Side-chain replacements in a minibinder for an HTH cro/C1-type domain-containing protein

The target is an HTH cro/C1-type domain-containing protein from Betaproteobacteria, and the sequence shown may be one domain of it.

Target sequence: MTTQLGKELKKLRIDLGITLMGLSELVGLSPAFLSAIETGRKRVPDNFLDLLASKIPTVANDRQRFEVLINQARKEVRMPLESSNYQDAALATEFARRFSSLSTEEKSRLHSILGGK

Starting binder sequence: NILSEEDIKELNDIGEDMDRFVDAEMESDNFRENPELMKMYRKIIKRISKLFKKYKGLEKVGEDIYYFYYDLEEELKAQ

Structure prediction before any mutation:
């Protein structure tokens, strides 16, 4: 069983011409840990995106997409609220509470607001 | 291509040991410099390698041992 992140990591290894052991040596995680990340059996480490991007230019040039893939595998997005006033923190909190219940139309309107095109 | 019940049990035991290894690695900064983690890792690989010798299909995934191991488990569930 493989997550979307796992499929993309396997494709990355194939495109680079390296094995799972080769990726292990690049990022400093065991092949067992990488396999567990790729199949969703263990939580993706907090520094995983930085490890990949620092060693693999393809990931560095596609950082946003890998960030989404990693957050999808974690089933979590963190929203730091440093310097947020109460109203902004309340808005962020309500957004987080309601995200899973937003309709397809509501999500589409959010994409328009955030994407700018 | 069908594994014996004894070999299926061994695969399950290896899987449990791999989970324990990864949990220990998650608490470590560099598994390659940790002698206890390296000992666990080599023991797991040795056990997997024994199964590779026994079943012809297993040798084709030597570089992605853990992927093949979990893929094989899924195949057995589907049968």
């Amino acid at each position: 069983m493989t997550t979307q992140l796992g499929k993309e990591l396997k494709k990355l290894r194939i495109d680079l011409g390296i094995t799972l052991m080769g990726l292990s040596e690049l990022v400093g995680l065991s092949p067992a840990f990488l396999s567990a990340i790729e199949t969703g059996r263990k939580r993706v480490p907090d520094n995983f995106l930085d490890l990949l991007a620092s060693k693999i230019p393809t990931v560095a040039n596609d950082r946003q997409r890998f960030e989404v893939l990693i957050n999808q595998a974690r089933k979590e997005v963190r929203m730091p609220l440093e310097s947020s006033n109460y109203q902004d923190a309340a808005l962020a909190t309500e957004f987080a509470r309601r995200f899973s219940s937003l309709s397809t139309e509501e999500k589409s309107r959010l994409h328009s607001i955030l994407g700018g095109k | 291509n069908i594994l014996s019940e004894e070999d299926i049990k061994e695969l399950n035991d290896i899987g449990e040991d791999m989970d324990r290894f990864v949990d220990a690695e998650m608490e470590s900064d560099n598994f390659r410099e940790n002698p206890e983690l390296m000992k666990m890792y080599r023991k797991i690989i040795k056990r997997i390698s024994k199964l590779f010798k026994k079943y012809k299909g297993l040798e084709k995934v030597g570089e992605d041992i853990y992927y093949f191991y979990y893929d094989l488990e899924e195949e057995l569930k589907a049968q």

All structures and binding outcomes described here come from computation, and none has been measured.

Round 1 makes E25V in the starting design, which serves as the reference, meaning the best design so far. Predicted binding is greatly reduced. E25, in the binder's first helix, hydrogen bonds to both the side chain and the backbone of target S30 and rests against target F33. Valine is shorter and cannot form these bonds, and the variant has no reliable placement on the target. The carboxylate probably helps anchor the binder where the target's S30 loop enters a helix. The replacement is discarded.

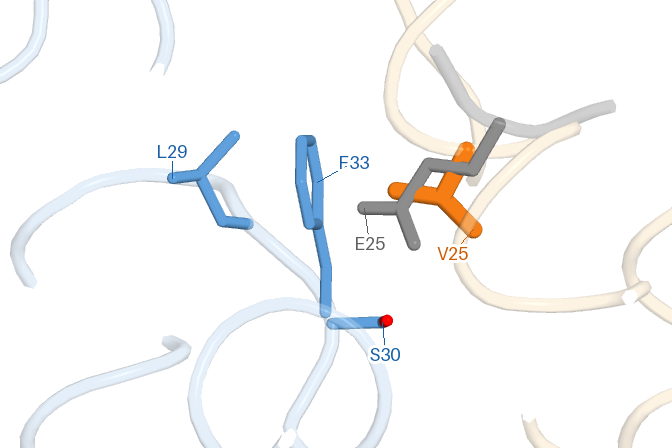
E25V laid onto the reference pose near target L29, S30 and F33, with the old side chain gray, the new one orange and target residues blue. In every panel, a dashed line is a polar contact in that particular model; a bond that most other predictions lack is treated as absent in the text.

In round 2, E63D is introduced, and computed binding goes up. This binder loop position touches target T19 as either glutamate or aspartate, so the charge and the partner stay the same while the side chain shortens. Elsewhere, binder D64 gains a hydrogen bond to the backbone of target L20 and binder Y70 meets target A36, while binder Y67 loses its hydrogen bond to target E38. The shorter residue may let the loop settle more favorably against the target. This variant becomes the reference.

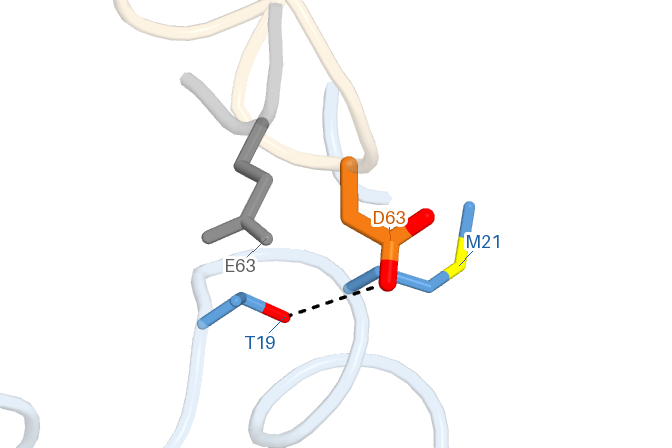
E63D with target T19 and M21.

Round 3 tests F21L, for which predicted affinity is much lower. F21 projects from the binder's first helix onto target S30 and A32, small residues that let a flat ring come close to the backbone. Leucine keeps the hydrophobic character but is branched, and the model can no longer dock the binder with confidence. This suggests that the shape of the phenyl ring matters in addition to its nonpolar surface. F21 is retained.

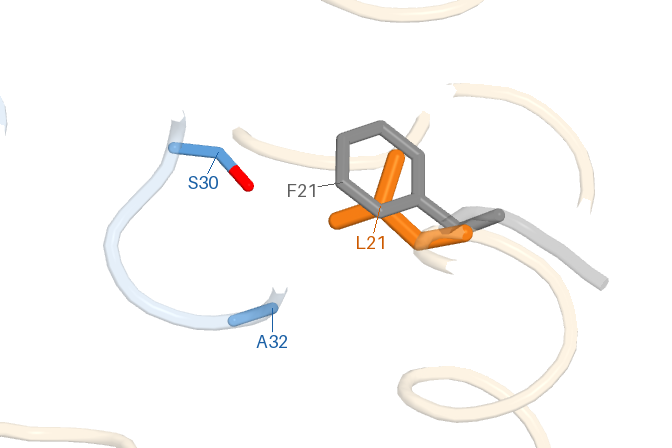
F21L with target S30 and A32.

Round 4 combines F21N/E25W, and computed binding goes down sharply. Asparagine puts a small polar amide where the phenyl ring covered target S30 and A32, while tryptophan puts a bulky ring where the carboxylate bonded to target S30. No dependable binding arrangement emerges. Both positions have already proved sensitive on their own, so either replacement could be responsible, and neither is kept.

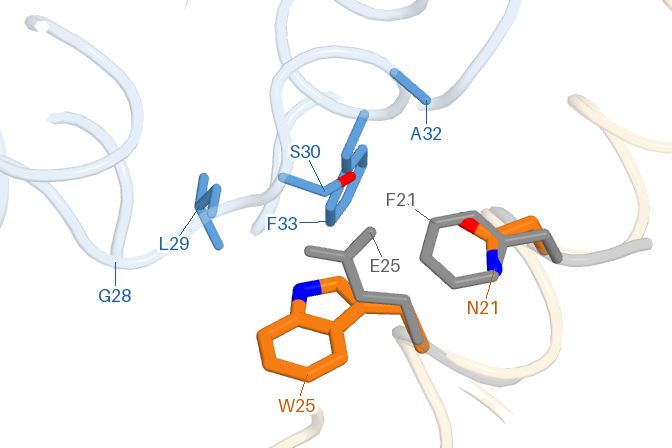
F21N/E25W laid onto the reference pose, with target G28, L29, S30, A32 and F33.

With M26F in round 5, predicted binding is strongly reduced. M26, in the binder's first helix, lies against target F33. An aromatic partner for that ring might seem reasonable, but the variant's position on the target becomes uncertain. The flexible, unbranched methionine probably follows this surface in a way that a rigid, wider ring cannot. The reference keeps M26.

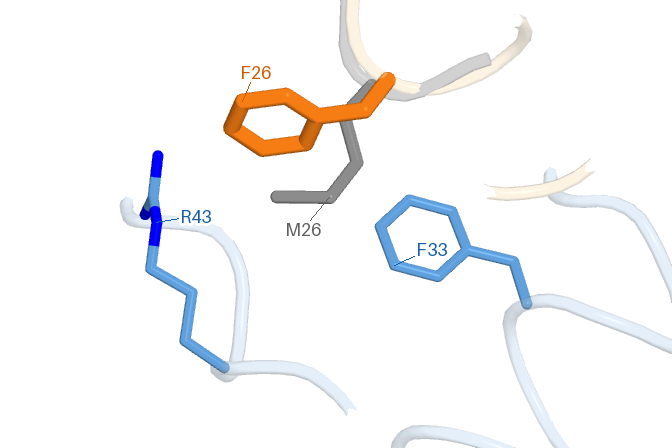
M26F with target F33 and R43.

Round 6 makes E25K, and predicted affinity is far lower. Lysine is long and polar, but its positive amine donates hydrogen bonds and cannot stand in for the glutamate as an acceptor at target S30. As with valine, no trustworthy complex is obtained. Every replacement tried at binder position 25 removes the carboxylate, which points to its bonds with S30 as the important feature. E25 stays.

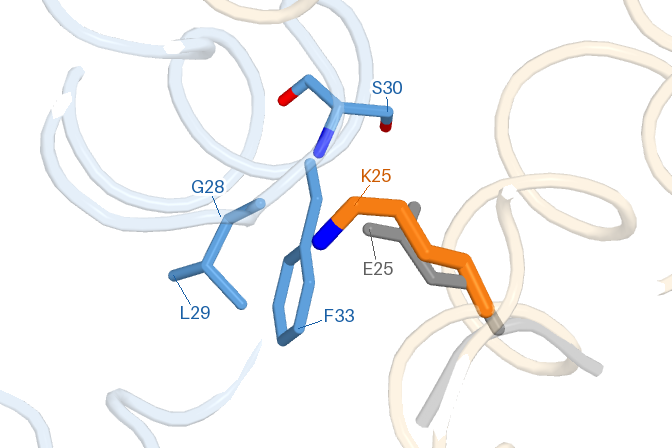
E25K laid onto the reference pose, with target G28, L29, S30 and F33.

Y70F, in round 7, leaves predicted binding essentially unchanged. In the reference, Y70 in the binder's third helix touches target S35, A36, T39 and R41, whereas phenylalanine keeps only the contact with R41. Binder Y67 regains its hydrogen bond to target E38, and binder E73 loses a salt bridge to target R41. These changes may offset one another, and the hydroxyl appears dispensable when the ring remains. With no gain, the replacement is not carried forward.

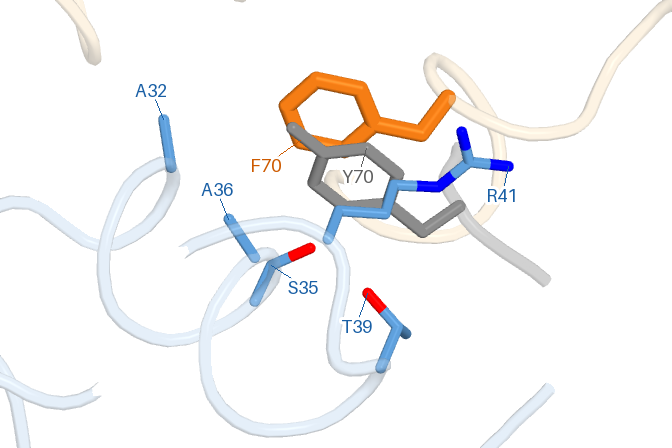
Y70F with target A32, S35, A36, T39 and R41.

Round 8 introduces D23L, and computed binding goes down by a wide margin. D23, in the binder's first helix, forms a salt bridge with K42 in a target loop. Leucine has a similar branched shape but no charge, and the binder no longer finds a well-defined position. The likely cause is the loss of the ion pair, which leaves a nonpolar group facing a charged lysine. D23 is retained.

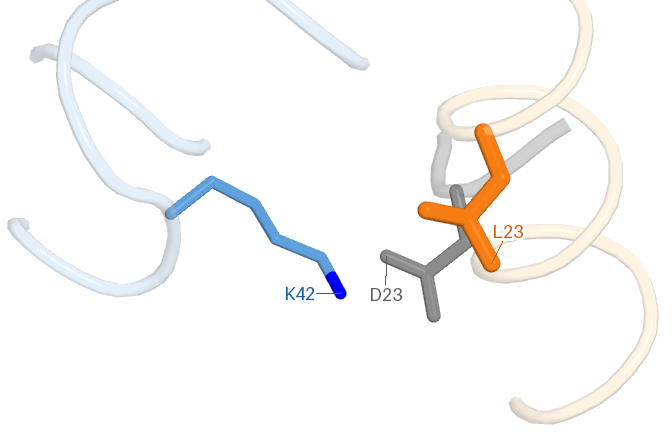
D23L with target K42.

Round 9 tests Y66F, and predicted affinity is about the same. Y66, in the binder's third helix, sits against target M21 and P31. The phenylalanine ring keeps P31 and touches target A32 in place of M21, while binder M18 loses its own contact with A32. Either ring seems to suit this largely nonpolar patch, where the tyrosine makes no hydrogen bond to the target. The reference remains as it was.

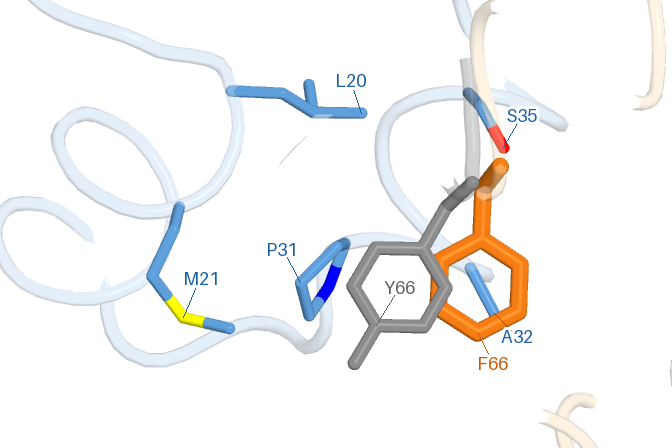
Y66F with target L20, M21, P31, A32 and S35.

For M18Q in round 10, predicted binding is reduced. M18, in the binder's first helix, contacts the methyl group of target A32. Glutamine has a similar length but ends in a polar amide, and the variant's docking is uncertain. A nonpolar side chain is probably the better cover for the alanine, which offers no side-chain partner for hydrogen bonding. The replacement is dropped.

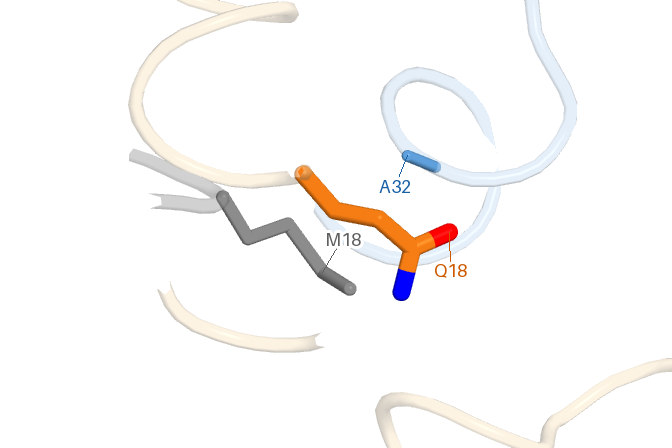
M18Q with target A32.

Round 11 makes F31T, and computed binding goes down steeply. F31 lies in the loop after the binder's first helix and rests against target S30. Threonine is much smaller and partly polar, and the model does not settle on a credible complex. The phenyl ring may both cover the target loop and support the binder's own loop, roles that threonine is unlikely to fill. F31 is kept.

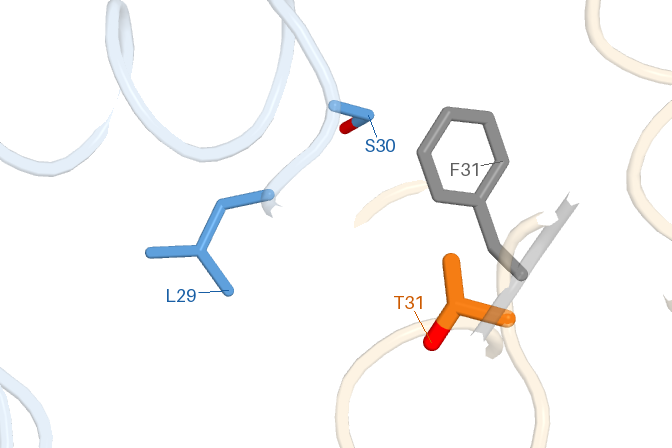
F31T with target L29 and S30.

In round 12 the replacement is Y67D, and predicted affinity is higher. In the reference, Y67 in the binder's third helix leans against target K10, whereas the aspartate forms a salt bridge with target R13. Binder M26 also gains contact with target K42, while binder F21 loses target A32 and binder Y70 loses target A36 and R41. A direct charge pair with the arginine plausibly outweighs the contacts given up. The design carrying E63D/Y67D becomes the reference.

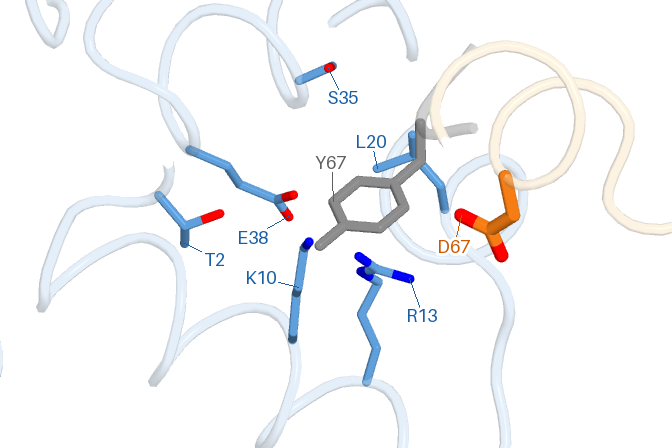
Y67D with target T2, K10, R13, L20, S35 and E38.

Round 13 tests F21Y, and predicted binding is greatly reduced. Tyrosine keeps the first-helix contact with target S30 and adds target A32, while binder M26 loses its contact with target K42. These modest changes do not explain so large a decline. The added hydroxyl may be poorly accommodated, but the contacts do not establish this. The replacement is discarded.

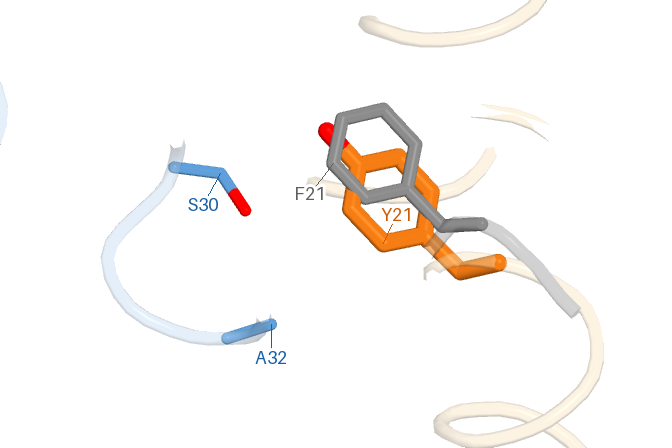
F21Y with target S30 and A32.

With F21S in round 14, computed binding goes down. Serine makes no consistent contact with the target where the ring met S30, and the binder shifts. Y41, in the binder's second helix, leaves target P31, hydrogen bonds to target S30 and touches target A32. This rearrangement may partly compensate, which could be why serine costs less than leucine or tyrosine did. Phenylalanine remains the most favorable residue tried here and is retained.

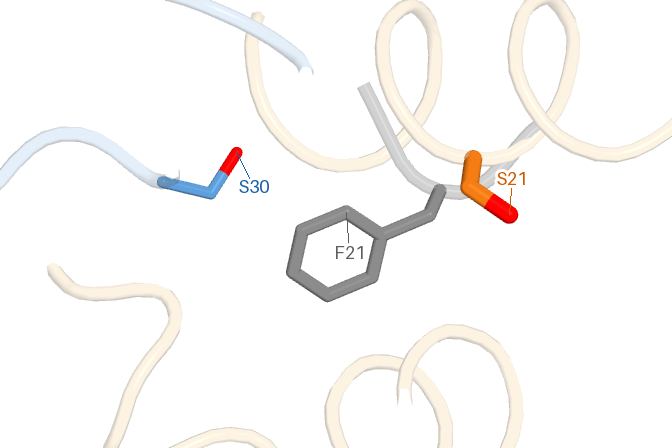
F21S with target S30.

Round 15 combines M26K/F31W, and predicted affinity is lower. Lysine at binder position 26 keeps the contact with target F33 but loses the one with target K42, whose charge it now shares. Tryptophan in the binder loop touches target S30 and P31, where phenylalanine touched L29 and S30. Binder D19 still meets target K42 but no longer forms a salt bridge with it, and binder F21 regains target A32. Charge repulsion and the larger ring are both possible causes, and this round cannot separate them. Neither replacement is kept.

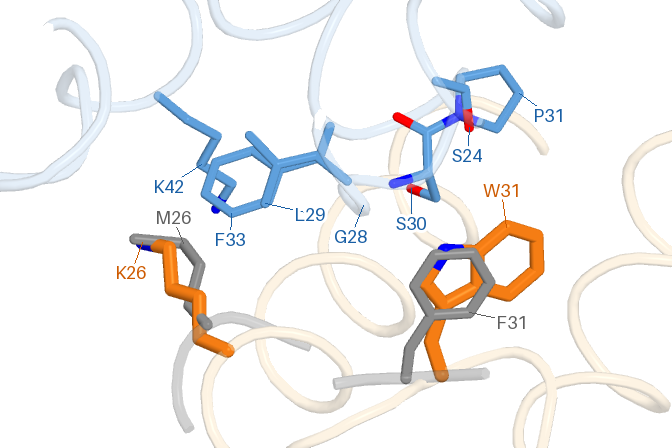
M26K/F31W with target S24, G28, L29, S30, P31, F33 and K42.

Round 16 makes K77E, and predicted binding is improved. K77, near the end of the binder's third helix, places a positive charge close to target R41. The glutamate has no persistent contact with the target, so the benefit probably comes from removing a repulsion, perhaps aided by longer-range attraction to this basic region. K77E joins E63D/Y67D in the reference.

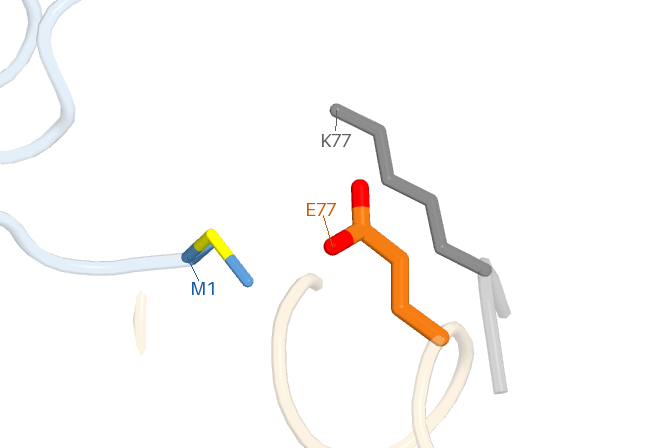
K77E with target M1.

Round 17 tests F31W alone, and computed binding goes down sharply. The tryptophan keeps the loop's contact with target S30 and adds a hydrogen bond to the backbone of target G28, and binder E73 gains a salt bridge to target R41. However, binder M26 loses target K42, and binder D67 loses a hydrogen bond to the backbone of target L20. The larger ring may disturb the fit elsewhere, although the contacts only partly account for the size of the decline. Tryptophan could therefore have contributed to the result of round 15, which used a different reference. F31 stays.

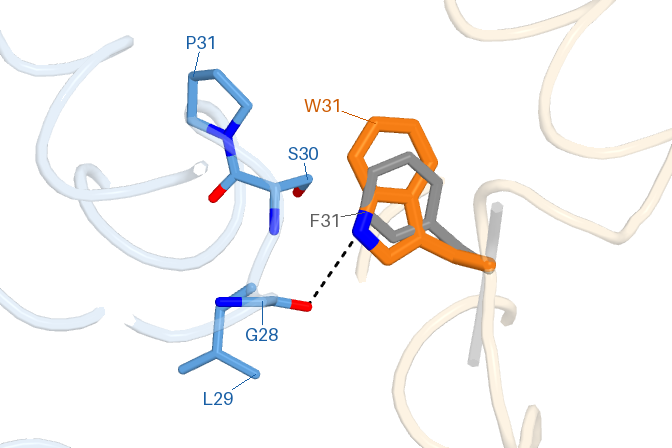
F31W with target G28, L29, S30 and P31.

For Y70N in round 18, predicted affinity is much lower. In the current reference, Y70 reaches from the binder's third helix to target L20 and S35. Asparagine is shorter and lacks the broad ring surface, and the variant cannot be placed with confidence. Since phenylalanine was tolerated here, the ring appears to matter more than the ability to hydrogen bond. Y70 is retained.

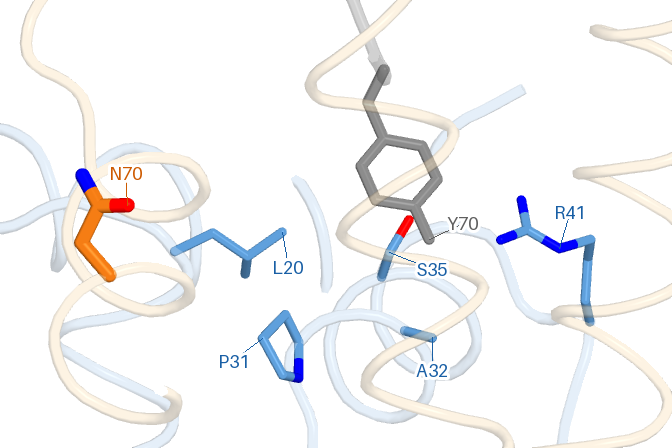
Y70N laid onto the reference pose, with target L20, P31, A32, S35 and R41.

Round 19 combines Y66F/D71E, both in the binder's third helix, and predicted binding is improved. F66 touches target M21 and P31 just as the tyrosine did, and position 71 has no lasting target contact as either acid. Binder F31 gains contact with target L29. The contacts offer little explanation, though glutamate generally favors a helix more than aspartate does. Y66F alone was neutral in an earlier reference and D71E is never tested alone, so the gain cannot be assigned to either. Both are carried forward.

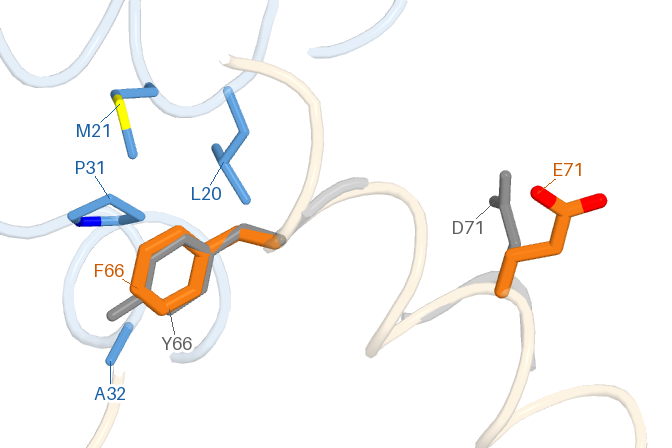
Y66F/D71E with target L20, M21, P31 and A32.

The best design overall carries E63D/Y66F/Y67D/D71E/K77E. Its predicted affinity is much higher than that of the starting design, and its interface is modelled with confidence.

Final binder sequence: NILSEEDIKELNDIGEDMDRFVDAEMESDNFRENPELMKMYRKIIKRISKLFKKYKGLEKVGDDIFDFYYELEEELEAQ

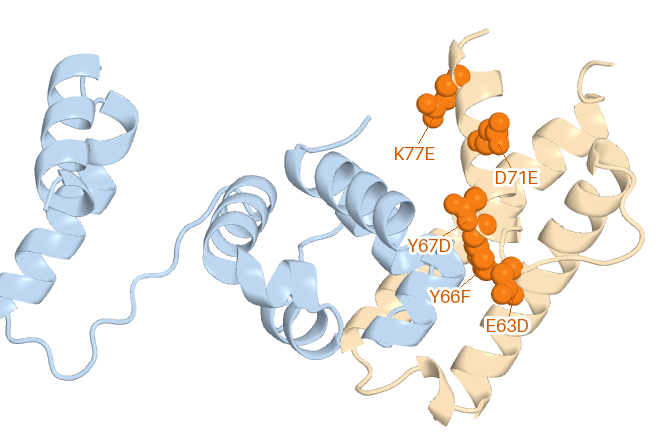
The whole final complex, with the target pale blue, the binder pale orange and the side chains that differ from the start shown as orange spheres.

The predictions favor a binder that closely fits the target stretch from L29 to F33. Binder E25 supplies a carboxylate to the side chain and backbone of target S30, with phenylalanines at binder positions 21 and 31 alongside it. Methionines at binder positions 18 and 26 are preferred against target A32 and F33, respectively. Binder V22 also covers these target residues, Y41 meets target P31 and R32 hydrogen bonds to target S24, although these positions were not varied. In the third helix, the predictions favor aromatic rings at position 66, against target M21 and P31, and at position 70, against target L20 and S35, with little dependence on a hydroxyl.

Around this center, the predictions favor acidic residues facing the target's positive charges: binder D19 and D23 at target K42, D67 at target R13, and glutamate in place of lysine at position 77, where the lysine approached target R41. The short D63 is favored in the binder loop, where its backbone hydrogen bonds to target T19. The predictions argue against removing the carboxylate at binder position 23 or 25, making either phenylalanine at 21 or 31 larger or smaller, putting a rigid ring at 26, placing a polar amide at 18 or 70, and bringing positive charge near the target's basic loop.